# Editing a minibinder against a DUF559 domain-containing protein

The target is a DUF559 domain-containing protein from the Patescibacteria group.

Target sequence: MNKKRTLTLKGDPQNLPFKRYLKQNLTYPERLLWNKLRNRQLGYKYRRQHGIGLYILDFYCPELKLSIEIDGVTHETSLQIYNDIRKTSFLEKLGVTVIRFYNSEVVCNLEGIIEKIVEIQNKLKV

Starting binder sequence: NEEQLKELKEFFISEYEEYLENIKEKLETGEDGYDENDFIEDAKSQAKDLYIAYLEFKEEILAQ

A model of the two together, with the target as the first chain:
Amino acid sequence: MNKKRTLTLKGDPQNLPFKRYLKQNLTYPERLLWNKLRNRQLGYKYRRQHGIGLYILDFYCPELKLSIEIDGVTHETSLQIYNDIRKTSFLEKLGVTVIRFYNSEVVCNLEGIIEKIVEIQNKLKV
Amino acid sequence: NEEQLKELKEFFISEYEEYLENIKEKLETGEDGYDENDFIEDAKSQAKDLYIAYLEFKEEILAQ
């Protein structure tokens, strides 16, 4: 099983954990959101667990370069915060727009989440 | 150093190969409507994205 790969740099830098090659069951909030995104239901094709560089995105729309991330399995350790910042910085360098929602927001206010996603889609539409 | 740069290159080549295997599986199964156009676009995009990441790590090594 090879869920995480690390790259060790000279000078004892921290390894970068990332998920690559697992068929992953979606969490309940991820399933709720996917059921609204799939099949072009919001007007665009989304991919699940989409790889960009060394990172895996929860949901990604290639046409808009829009990543939708659900936060809720991460603890706010210093390493987790650092990894999230590095991921976001890399994605922004590539022109990818990243929006984030907490698990609780998806579960408790899915309708509001969808409205925000559609609003962002309209801003990114050419 | 020279050995670190060789390891870095091999690491990124391996990452791209594993990525290609992953999306080949998606294409074969048709998961989430994944088709040949998706596959071609993903392969092209990831090649560029991994090269950019490679250059970032290369510069980090050279700056040490």

All structures and effects described here come from computation, not from experiment.

## Trial 1: S to Y at position 14

Changing S to Y at position 14 is predicted to diminish binding sharply. S14, in the binder's first helix, has no steady target contact, and the variant cannot be placed reliably on the target. The ring may be too bulky, but the contacts offer no explanation.

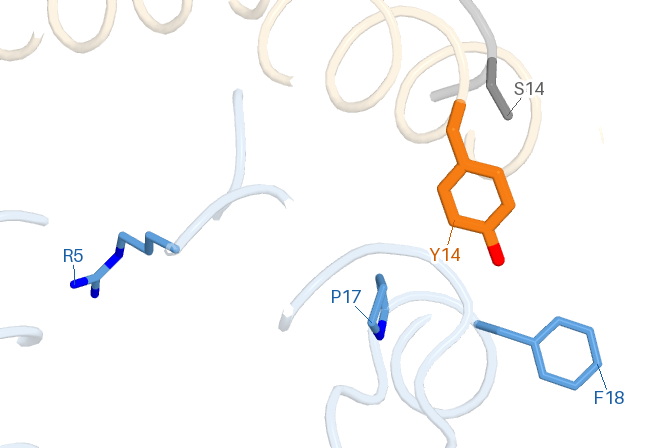
S to Y at position 14 near target R5, P17 and F18, with the old side chain gray, the new one orange and target residues blue. Throughout, dashed lines are the polar contacts of just the one model drawn; the text counts only contacts that most of the models share.

## Trial 2: E to G at position 56

With E to G at position 56, predicted affinity is much lower. In the second helix, E56 lies against target F90 and forms a salt bridge with K93. Glycine can supply neither interaction and tends to destabilize helices, which may explain why no convincing complex emerges.

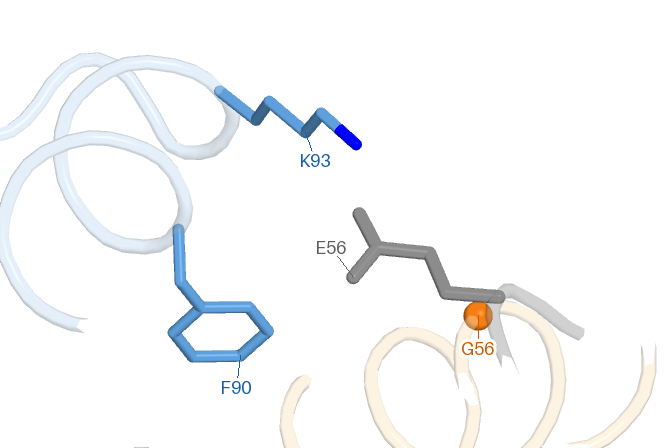
E to G at position 56, with target F90 and K93.

## Trial 3: E to F at position 15 and A to F at position 53

Together, E to F at position 15 and A to F at position 53 are predicted to be harmless, though no improvement. F15 keeps the contact with target L54 and adds Y21, while F53 extends from target F90 to G53, L54 and Y55.

The binder shifts, gaining hydrogen bonds to the target backbone and a salt bridge from its E41 to target R47. However, binder N22, D32 and Y34 lose interactions with target Y21, R48 and R47, respectively. Gains and losses appear to cancel, and the parent sequence is retained.

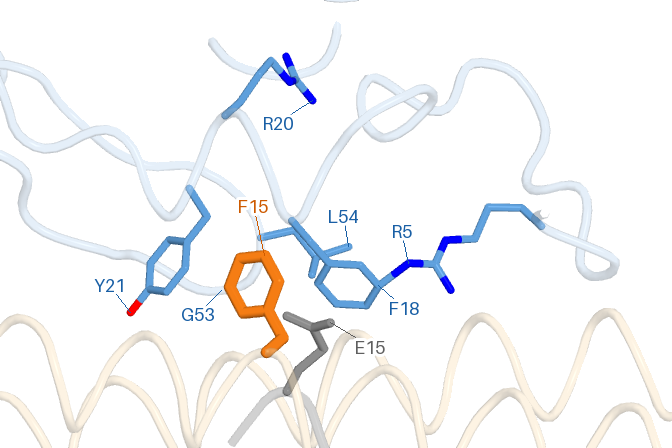
E to F at position 15, with target F18, Y21 and L54 among the residues shown.

## Trial 4: I to R at position 52

The edit I to R at position 52 is predicted to be very harmful. This second-helix isoleucine rests against target K93 and L94, whereas the arginine variant has no dependable pose. A positive charge probably suits neither the neighboring lysine nor the hydrophobic leucine.

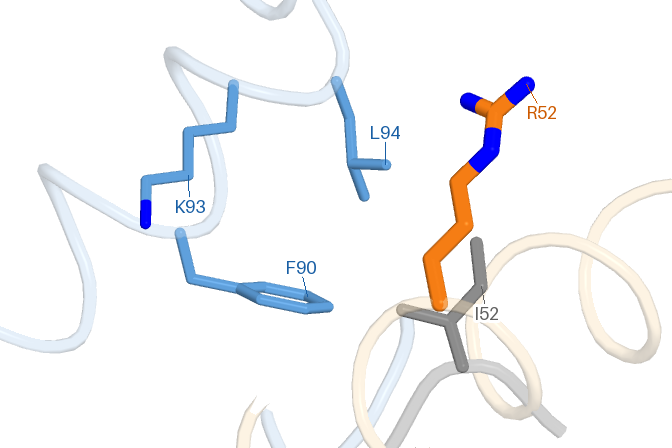
I to R at position 52, with target F90, K93 and L94.

## Trial 5: G to D at position 33

Replacing G with D at position 33 is predicted to boost binding, and the variant becomes the parent sequence. Both residues make a backbone hydrogen bond to target K45 from the loop between the helices, and binder F57 loses contact with target L9. These contacts do not explain the gain; aspartate may steady the loop or complement the positive charge nearby.

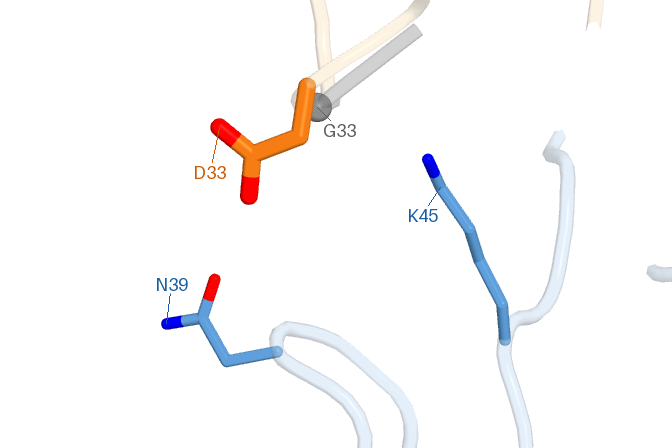
G to D at position 33, with target N39 and K45.

## Trial 6: E to F at position 56

A variant with E to F at position 56 is predicted to bind far worse. Phenylalanine could in principle pack against target F90, but it cannot pair with K93, and the binding pose becomes uncertain. Since glycine also fares poorly, the negative charge seems to matter.

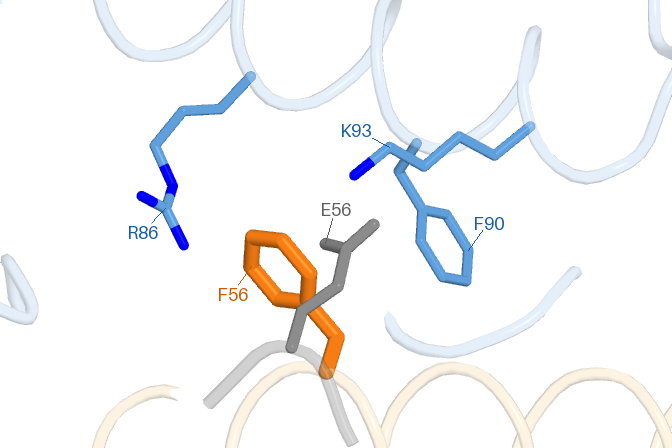
E to F at position 56, with target R86, F90 and K93.

## Trial 7: E to W at position 31

Predicted affinity is far lower after the edit E to W at position 31. The loop glutamate forms a salt bridge with target R48. Tryptophan trades that charge for a large ring, a plausible reason why no reliable pose is found.

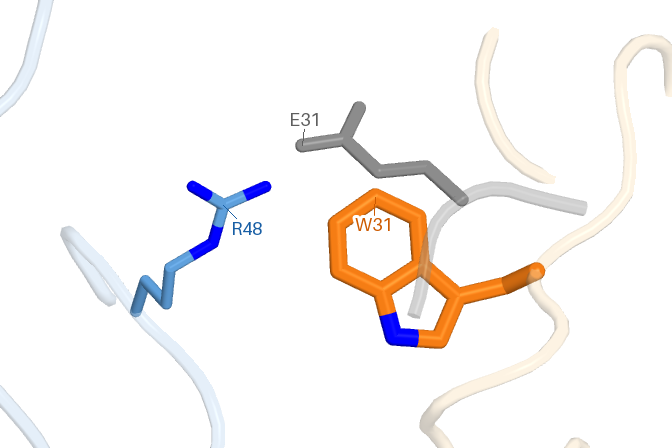
E to W at position 31 beside target R48, with the variant laid onto the earlier design's pose.

## Trial 8: L to Y at position 50

Changing L to Y at position 50 is predicted to be strongly harmful. From the second helix, L50 sits against target G53 and L54. Packing against glycine implies a close approach to the backbone, so tyrosine may not fit; the variant's placement is uncertain.

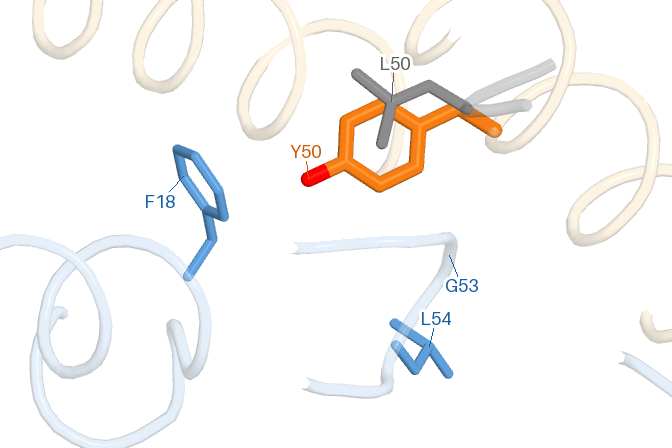
L to Y at position 50, with target F18, G53 and L54.

## Trial 9: D to Y at position 33

With D to Y at position 33, the binder is predicted to bind much worse, and no trustworthy pose remains. The hydrogen bond to target K45 uses the backbone, which tyrosine also has. That both glycine and aspartate fare better suggests this loop position prefers a small residue.

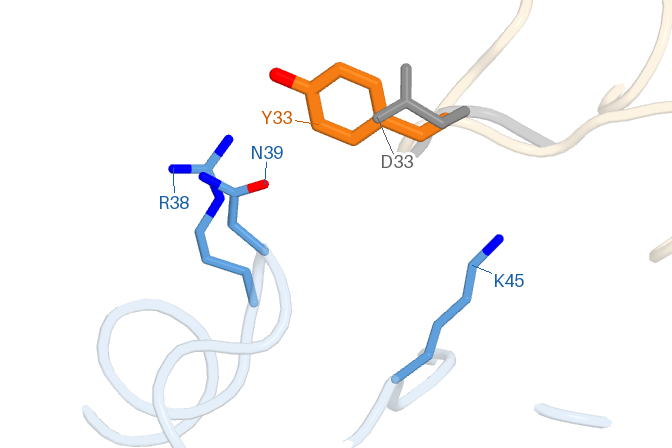
D to Y at position 33, with target R38, N39 and K45.

## Trial 10: D to W at position 42 and D to I at position 49

Combining D to W at position 42 with D to I at position 49 is predicted to diminish binding greatly. In the second helix, D42 pairs with target R47, and D49 touches target I52 and L94. The variant lacks a credible pose. Losing the salt bridge is a possible cause, but the edits' effects cannot be separated.

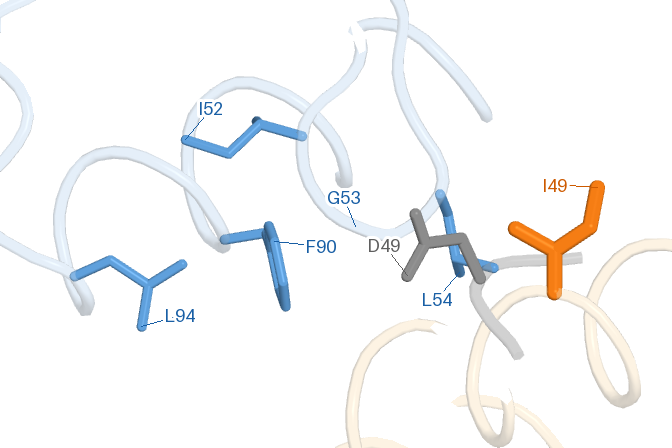
D to I at position 49, with target I52, F90 and L94 among the residues shown.

## Trial 11: L to D at position 8

The edit L to D at position 8 leaves predicted affinity about the same and is not kept. In the first helix, leucine grazes target L16, while aspartate only brushes K10. The binder shifts and its F57 loses contact with target R86. Position 8 seems too peripheral to matter much.

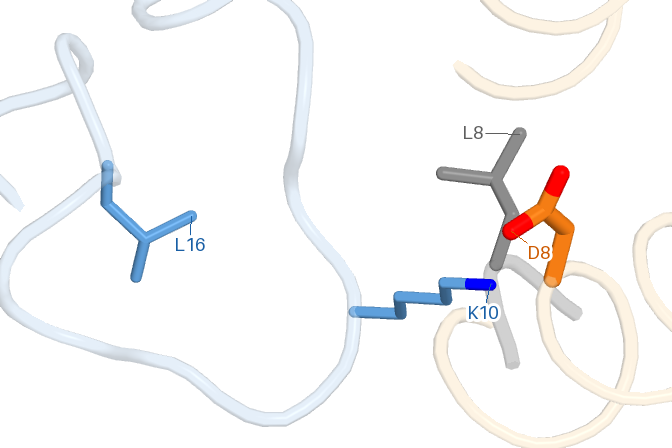
L to D at position 8, with target K10 and L16.

## Trial 12: N to M at position 22

For N to M at position 22, predicted affinity is much lower. This first-helix asparagine lies against target Y21, whereas methionine makes only a glancing contact with R20. A new salt bridge between binder E31 and target K23 does not compensate. The site may favor a short, polar side chain.

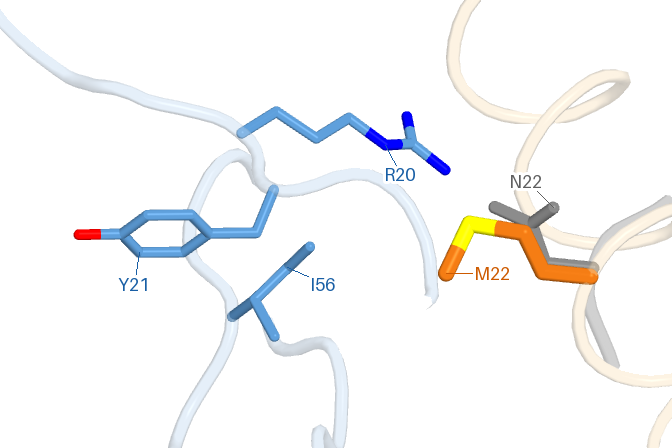
N to M at position 22, with target R20, Y21 and I56.

## Trial 13: D to Y at position 49

Replacing D with Y at position 49 is predicted to be helpful, giving a new parent sequence. The binder shifts, but the position still contacts target I52 and L94. An aromatic ring probably covers these hydrophobic side chains better than a carboxylate does. This hints that D42W caused the loss in trial 10, although isoleucine may simply fit position 49 poorly.

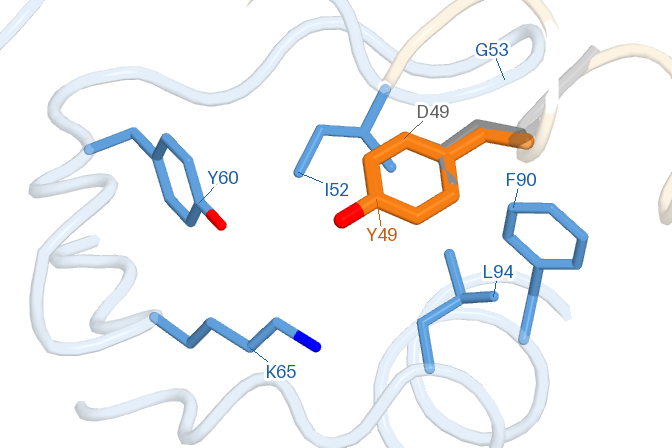
D to Y at position 49, with target I52, Y60 and L94 among the residues shown.

## Trial 14: E to Q at position 15

Changing E to Q at position 15 is predicted to be harmless but brings no gain, so the parent sequence stands. Glutamine keeps the packing against target L54 and gives up the salt bridge that E15 now makes with R5, while binder D32 gains packing against target R48. As in trial 3, the charge at position 15 appears dispensable.

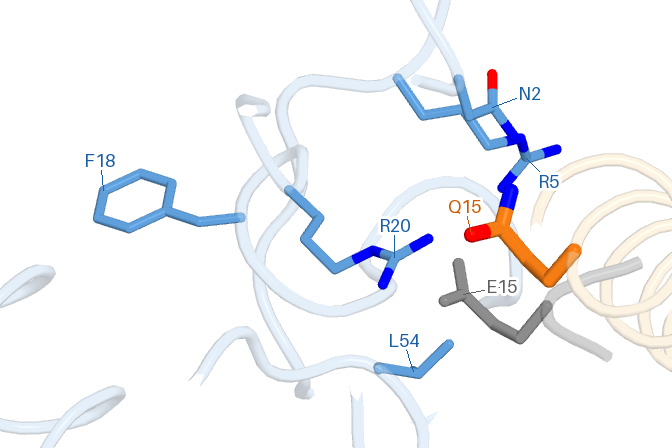
E to Q at position 15, with target R5, F18 and L54 among the residues shown.

## Trial 15: K to E at position 48

With K to E at position 48, predicted affinity is essentially unchanged, and the edit is dropped. Although the pose shifts, neither side chain at this second-helix position makes lasting contact with the target, which probably explains why charge reversal is tolerated.

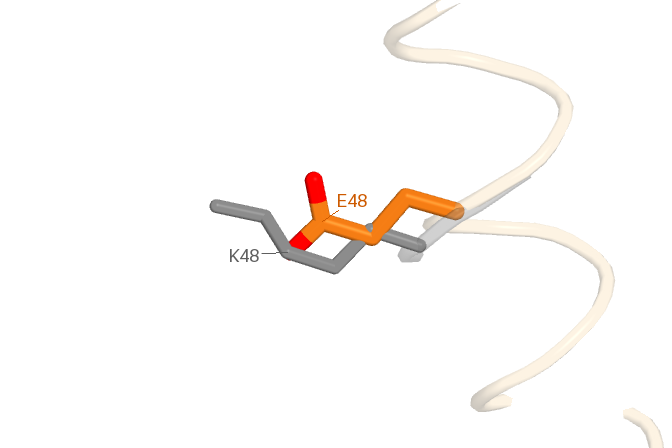
K to E at position 48, with no target residue close enough to be drawn.

## Trial 16: N to D at position 22 and F to K at position 57

The variant with N to D at position 22 and F to K at position 57 is predicted to bind better, and both edits are kept. N22 only grazes target Y21 and L22 in the parent sequence, whereas D22 forms a salt bridge with R20. In the second helix, F57 packs against target L54 and R86; K57 instead lies against F18, with its charge close to the likewise positive R86. The salt bridge may outweigh that repulsion, but neither edit is tested alone.

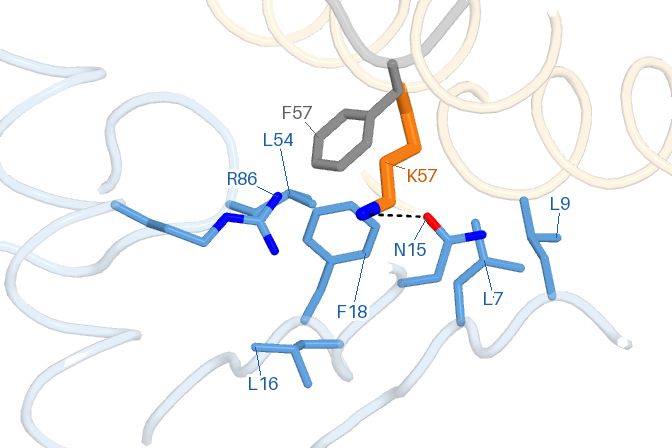
F to K at position 57, with target F18, L54 and R86 among the residues shown.

## The resulting design

The best design carries N22D, G33D, D49Y and F57K. It has a confidently modelled interface and is predicted to bind far better than the starting binder.

Final binder sequence: NEEQLKELKEFFISEYEEYLEDIKEKLETGEDDYDENDFIEDAKSQAKYLYIAYLEKKEEILAQ

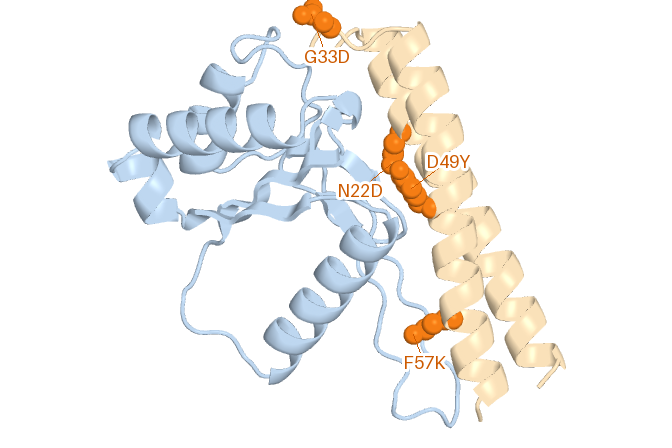
The final complex, with the target pale blue, the binder pale orange and side chains that differ from the start as orange spheres.

## What this target wants from a binder

The predictions favor acidic residues facing the target's positive charges. Binder E31 and D32 pair with target R48; D38, E41 and D42 with R47; E18 and D22 with R20; E56 with K93; and E60 with R86. Among these, edits made singly give the clearest support for E31 and E56.

The target's hydrophobic surface appears to need side chains of suitable size. Binder F11, F12 and L50 cover target L54, while binder Y49, I52 and A53 cover the patch formed by target I52, F90 and L94. In the loop, position 33 favors the small, acidic aspartate.

The predictions argue against the large aromatics tried at binder positions 14, 31, 33, 50 and 56, and against methionine at 22, arginine at 52 and glycine at 56. Positions 8, 15 and 48 tolerate the edits tried, without predicted benefit.